# Fitting an antibody to a strand and helix of an SSB domain

A protein surface that mixes hydrocarbon, charge and exposed backbone poses a problem of matching: a binder must cover the nonpolar groups without leaving the polar ones short of partners. The site considered here, on the SSB domain of the single-stranded DNA-binding protein of Rickettsia prowazekii, presented all three across several strands and a neighbouring helix.

Target sequence: LNKVILIGNVGRDPEIRTTGEGKKIINLSLATTETWKDRITSERKERTEWHRVVIFSEGLVSIVERYVTKGSKLYIEGSLQTRKWNDNSGQEKYTTEVVLQNFNSQL

Starting antibody Fv: VH: QVQLVQSGAEVKKPGASVKVSCKAFGYTDFFGMIHWVRQAPGQGLEWVGWIITDSGETNYAQKFQGRVTMTRDTSISTAYMELSRLRSDDTAVYYCARAASITLALAIWGQGTMVTVSS VL: DIQMTQSPSSVSASVGDRVTIACRASESSILGFNWYQQRPGKAPQLLIYAADFLQSGVPSRFSGSGSGTDFTLTINSLQPEDFATYYCQQSSLDTSTFGGGTKLEIK

This is the structural model for those sequences.
Amino acid sequence: LNKVILIGNVGRDPEIRTTGEGKKIINLSLATTETWKDRITSERKERTEWHRVVIFSEGLVSIVERYVTKGSKLYIEGSLQTRKWNDNSGQEKYTTEVVLQNFNSQL
Amino acid sequence: QVQLVQSGAEVKKPGASVKVSCKAFGYTDFFGMIHWVRQAPGQGLEWVGWIITDSGETNYAQKFQGRVTMTRDTSISTAYMELSRLRSDDTAVYYCARAASITLALAIWGQGTMVTVSS
Amino acid sequence: DIQMTQSPSSVSASVGDRVTIACRASESSILGFNWYQQRPGKAPQLLIYAADFLQSGVPSRFSGSGSGTDFTLTINSLQPEDFATYYCQQSSLDTSTFGGGTKLEIK
């Protein structure tokens, strides 16, 4: 099982990219914020984590392109994928993303 | 493949509580957002709230705040809705439904549970 | 809270007819706008999501559209199985509201 659930806010307007085959892909930056009370000080604490979300699903891409902007609060179900790439200096880099491949595949 | 099966009909007196169950079948169908929607006889659909089964986080419609509690047992893939201090106008079919990513469309529905509140 | 005004409350039509059902939202939003069909004695079933995207397995004679706060469901060439009640829905993480329903009856 490879399943990720996020509720968070979009950090910037979604980026739209087109593949060599003409298919649109959306990149989102999604913030999740946890809050808790410090056990020792009783202060409210907050931690924000940023998630890279990639949307391949044609139906969801169309929806996100039309209606999702910075600050939008979204419910996301996806899977983790880690891809390898080389930076400008030739060093190998790894990026972990939450991927939405097909909306209908969850039915 | 993906299926929500609800507990059987209930008859209750005013002032009592009822707890409806919703069991999920399929390896990913339980882990997510479950909505509860009710329908009084001859009436339309009314949203009650949702639960994220993984975290237990809930959100209830204002009308039900203070009377409804949604819970889950992840070990048996089952979500619950409990409604307290029942009134005759709580008589309805109660549905659970699985929400989709982003759109929150209710793509998979349980068969419904009739709850009758009568003196 | 968002108000949903659905019209008509009922419509009589014959097999082969074209029927249009309207829904008006008090606020403009397409992201969480969905349509459902409910046959007597059955649970609702999703037809259309995000205003105009057809759910998998739904016949192509069903279509949705929306502009601003006004949304429609159109059924082309009615079939006997289409005689049911139809609901629009506006959904967000904070709340969800359904229209009052439209009962489609055989003439």

All structures, and every verdict on whether a change strengthened, weakened or maintained binding, were computed rather than measured. Binder residues are labelled VH or VL, and residues without a chain label belong to the target. Numbering is sequential along each chain and follows no antibody scheme.

In the starting model, the VH loops lay mainly against the strands, around Tyr75 and Glu77, while VL met the helix bearing Ile63, Arg66 and Tyr67. Each round altered the best design so far, the incumbent, and was compared with it.

## CDR-H3 between strand and helix

In round 1, VH I102W was predicted to bind far worse. The isoleucine had rested against Leu60 and Ile76 while its backbone hydrogen-bonded to that of Tyr75. With tryptophan, the complex could not be modelled reliably, so its contacts could not be interpreted. The indole was probably too large for the space. The starting design remained the incumbent.

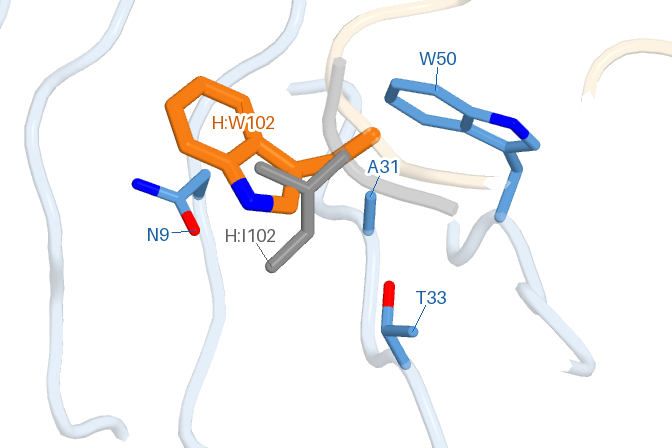
VH I102W with the old binder laid onto the new pose, showing the old side chain in gray, the new one in orange and target Asn9, Ala31, Thr33 and Trp50 in blue. In every panel, a dashed line is a polar contact in that particular model; the text goes by what most predictions agree on, which may be fewer bonds.

## The light-chain loops

Round 2 tried VL I30R in CDR-L1, and predicted binding was stronger. Isoleucine had simply leaned on Tyr67; arginine kept that contact and added a hydrogen bond to it, although it also brought a positive charge near Arg66. The gain could have come from adding arginine or from removing a branched, nonpolar side chain, and this comparison could not separate the two. The change was carried forward.

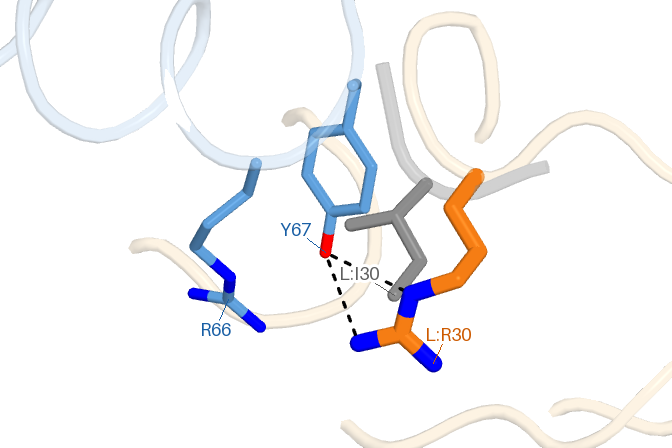
VL I30R beside target Arg66 and Tyr67.

In round 3, VL F53Y in CDR-L2 ranked higher. Phenylalanine had lain against Ser62, Ile63 and Arg66. Tyrosine preserved that packing and added hydrogen bonds to Ser62 and Arg66. Its hydroxyl apparently suited the polar side of the helix while its ring continued to cover the nonpolar part. This design became the incumbent.

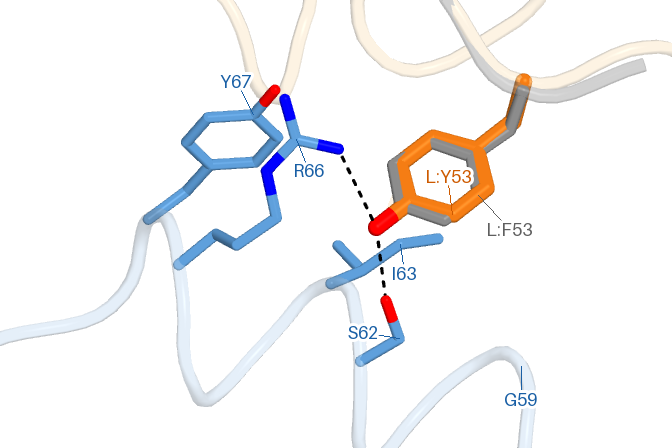
VL F53Y with target Gly59, Ser62, Ile63, Arg66 and Tyr67.

Round 4 introduced VL L93E in CDR-L3, which left computed binding about the same. Leucine had touched Ile7 and Lys73, and glutamate reached Leu74 and Tyr75 as well, but formed no salt bridge with the lysine. Elsewhere, new hydrogen bonds were accompanied by a loss of packing at VH Ile52. The position did not seem to require a nonpolar residue, but without a gain the leucine stayed.

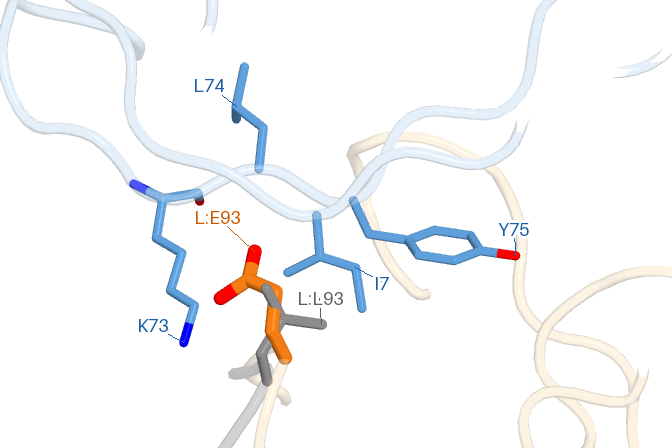
VL L93E with target Ile7, Lys73, Leu74 and Tyr75.

Round 5 combined VL F33L and VL A51V, and the pair ranked about level with the incumbent. Neither original residue, in CDR-L1 and CDR-L2 respectively, had made a lasting contact with the target. VL Leu33 still made none, and VL Val51 only grazed Tyr67. Both probably lay too far from the contact surface to matter much, and neither was kept.

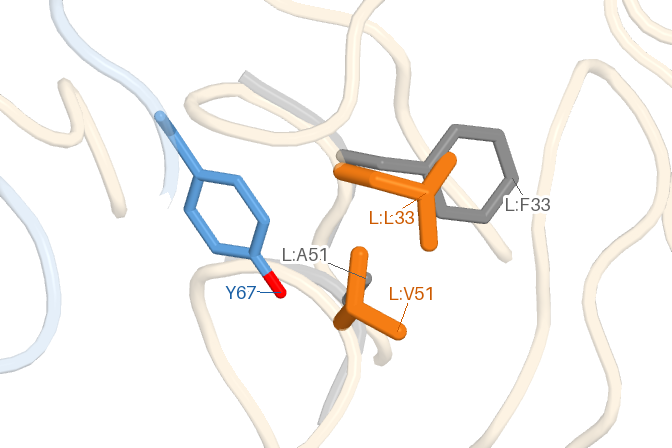
VL F33L and VL A51V with target Tyr67.

## CDR-H1 and the target's amino terminus

In round 6, VH F31L was predicted to be damaging, though with some doubt. Phenylalanine had contacted Leu1 and made a backbone hydrogen bond to Lys3. Leucine retained the bond but settled against Lys3 instead of Leu1. A difference in side-chain shape may have mattered, although this small exchange of contacts did not clearly explain the result. The incumbent stood.

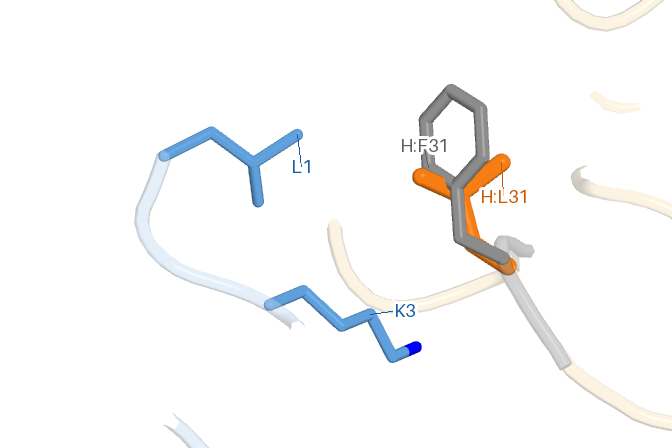
VH F31L with target Leu1 and Lys3.

Round 7 tested VH T28D, and predicted binding was essentially unchanged. Threonine had touched Leu1; aspartate instead packed against Lys3 and formed a salt bridge with it, preserving the backbone hydrogen bond to that residue. An ion pair often repays little more than the cost of taking water from its charges, which may have been the case here. The change was not adopted.

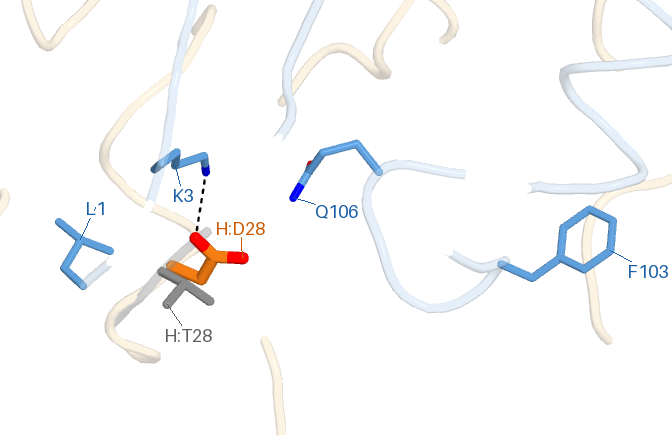
VH T28D with target Leu1, Lys3, Phe103 and Gln106.

## Polar contacts along the helix and strand

In round 8, VL R30G was predicted to be tolerated, with no clear gain or loss. Glycine gave up arginine's hydrogen bond and nearly all its packing with Tyr67, but also removed the positive charge near Arg66. These effects may have cancelled. The result suggested that the gain in round 2 owed something to the departure of isoleucine. Arginine was retained.

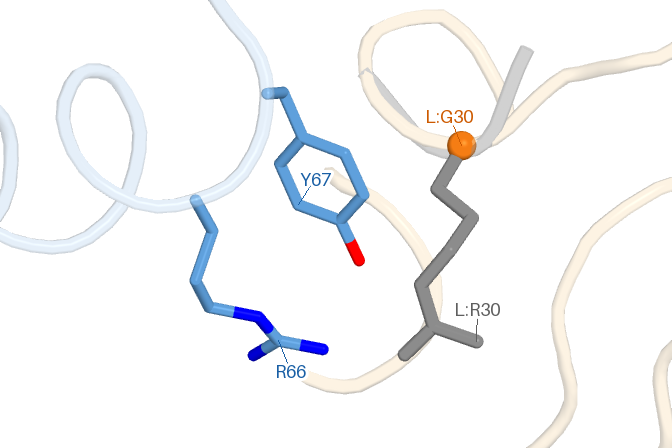
VL R30G beside target Arg66 and Tyr67.

Round 9 placed VH S101L in CDR-H3, and the design ranked about the same. Serine had touched Glu77 and hydrogen-bonded to its backbone. Leucine, lacking a hydroxyl, lost that bond, but lay against Tyr75 and Glu77 and made a main-chain hydrogen bond with Leu107. Meanwhile VH Phe31 lost its contacts with Leu1 and Lys3. The trade appeared to be even, and serine stayed.

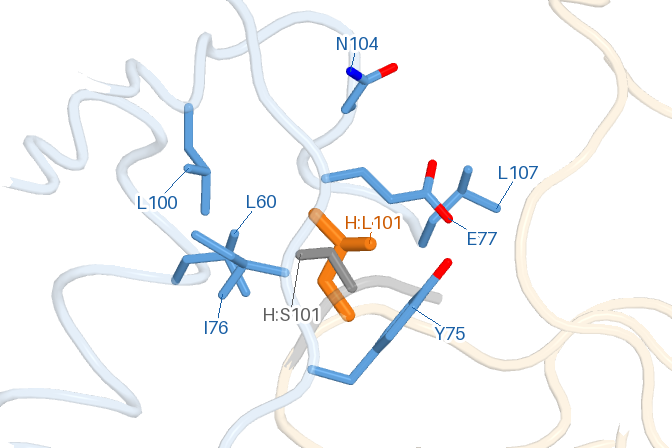
VH S101L among target residues including Tyr75, Ile76, Glu77 and Leu107.

With VL D52W in round 10, computed binding went down. The aspartate in CDR-L2 had formed a salt bridge with Arg66, whereas tryptophan merely rested against it. Aromatic rings can pair well with arginine, but here the small, oppositely charged side chain seemed the better match, perhaps also because it offset the charge of VL Arg30. The change was discarded.

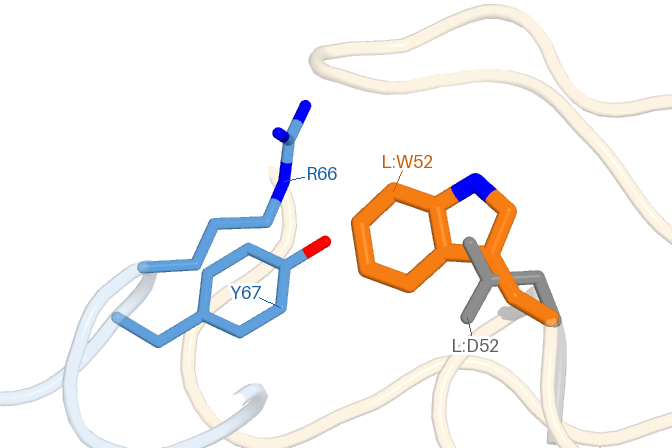
VL D52W with target Arg66 and Tyr67, the old binder laid onto the new pose.

## The heavy-chain loops

Round 11 made the change VH D29Q in CDR-H1, and predicted binding held about steady. Aspartate had only brushed Lys3, while glutamine hydrogen-bonded to the backbone of Ser105. That bond may simply have replaced one to water, giving little net benefit. The incumbent was unchanged.

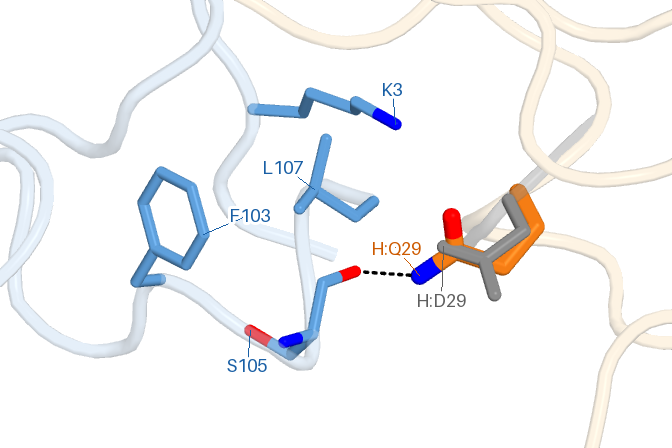
VH D29Q with target Lys3, Phe103, Ser105 and Leu107.

In round 12, VH I102K ranked far lower. In the incumbent, isoleucine nestled among Leu60, Ile76 and Leu100, with its backbone bonded to that of Tyr75. Lysine, like tryptophan earlier, yielded no trustworthy pose and was rejected. Burying a charge among these side chains would be costly, and the two results together implied a nonpolar pocket of limited size.

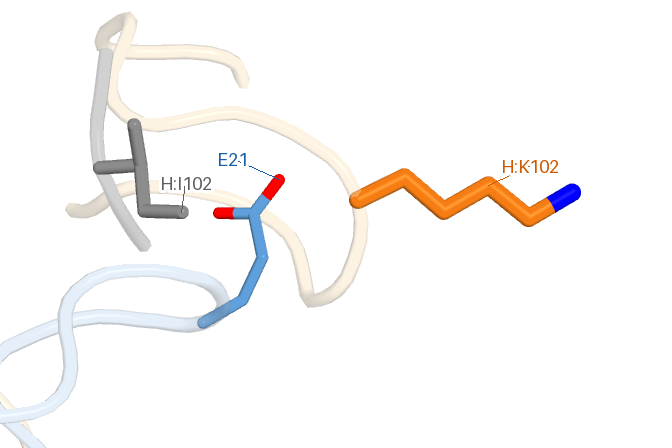
VH I102K with target Glu21, the old binder laid onto the new pose.

Round 13 paired VH F31I with VH D54L, and computed binding stayed about level. VH Ile31 kept the backbone hydrogen bond to Lys3 and packed against that residue in place of Leu1. In CDR-H2, VH Leu54 made fuller contact with Ile5 than aspartate had, while VH Ile52 lost touch with Tyr75. The changes could have been individually neutral or could have offset each other. The pair was set aside.

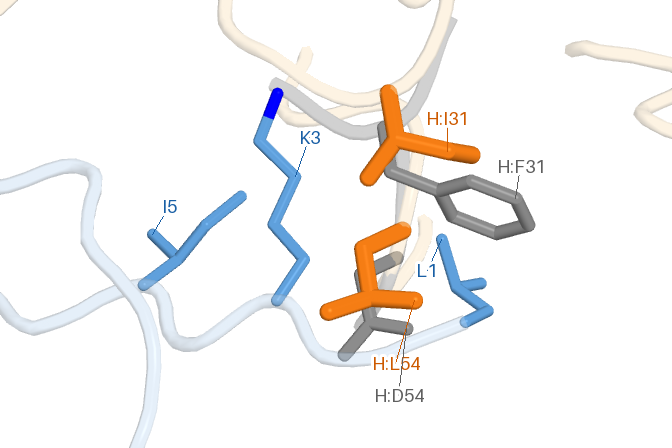
VH F31I and VH D54L with target Leu1, Lys3 and Ile5.

## Around target Tyr67, Tyr75 and Lys3

Round 14 applied the reversion VL R30I, and predicted binding was weaker. Isoleucine still touched Tyr67 but could not hydrogen-bond to it as arginine had. This agreed with round 2, yet the missing bond was an incomplete explanation, since glycine also lacked it and had been tolerated. Isoleucine itself seemed unsuited to the position, for reasons the contacts did not reveal. Arginine stayed.

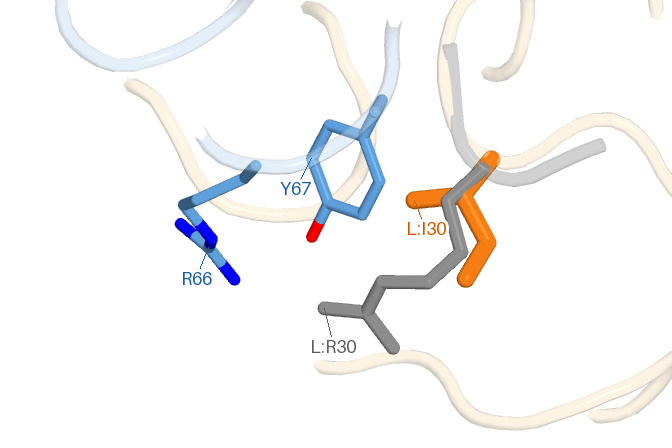
VL R30I beside target Arg66 and Tyr67.

In round 15, VH F31I together with VH S101P was predicted to bind slightly better. VH Ile31 again exchanged packing on Leu1 for Lys3. Proline gave up serine's hydrogen bond to the Glu77 backbone but lay along Tyr75, Ile76 and Glu77, and its ring may have steadied the loop next to VH Ile102. Across the interface, VL Asp94 gained a salt bridge with Lys73, and VL Asp52 a hydrogen bond to Tyr67. Neither change had been tested alone, so the small gain belonged to the pair, and both were carried forward.

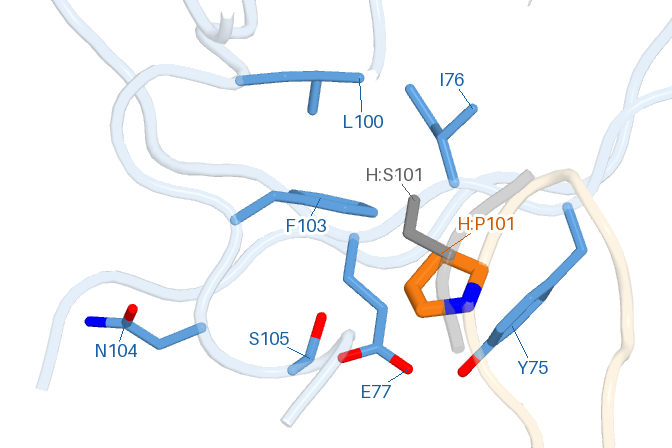
VH S101P among target residues including Tyr75, Ile76, Glu77 and Leu100.

## The whole interface

The best design overall was that of round 15, carrying VH F31I, VH S101P, VL I30R and VL F53Y. It was predicted to bind far better than the starting design, and its interface was modelled with confidence.

Final sequence: VH: QVQLVQSGAEVKKPGASVKVSCKAFGYTDFIGMIHWVRQAPGQGLEWVGWIITDSGETNYAQKFQGRVTMTRDTSISTAYMELSRLRSDDTAVYYCARAAPITLALAIWGQGTMVTVSS VL: DIQMTQSPSSVSASVGDRVTIACRASESSRLGFNWYQQRPGKAPQLLIYAADYLQSGVPSRFSGSGSGTDFTLTINSLQPEDFATYYCQQSSLDTSTFGGGTKLEIK

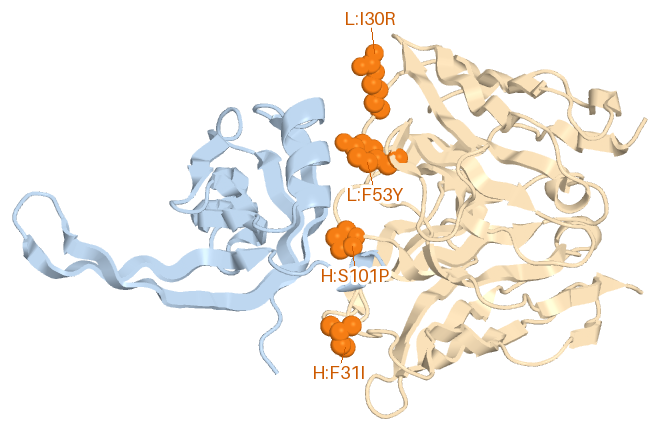
The final complex, with the target in pale blue, the binder in pale orange and the side chains that differ from the start as orange spheres.

At the centre of the site, the predictions favored a medium-sized aliphatic side chain at VH 102, where isoleucine met Leu60 and Ile76 and paired its backbone with Tyr75. Around it, VH Met33, VH Ile52 and VH Leu104 covered Tyr75, and VH Arg98 formed a salt bridge with Glu77, although these positions were never varied. Proline at VH 101 with isoleucine at VH 31 was modestly preferred.

Along the helix, the predictions favored polar partners: aspartate at VL 52 to match the charge of Arg66, and tyrosine at VL 53 to combine packing with hydrogen bonds. At VL 30, arginine or glycine served about equally.

The choices to avoid were a bulky ring or a positive charge at VH 102, tryptophan in place of the acid at VL 52, isoleucine at VL 30 and probably leucine at VH 31. Extra polar contacts from VH 28 or VH 29 brought no clear predicted benefit.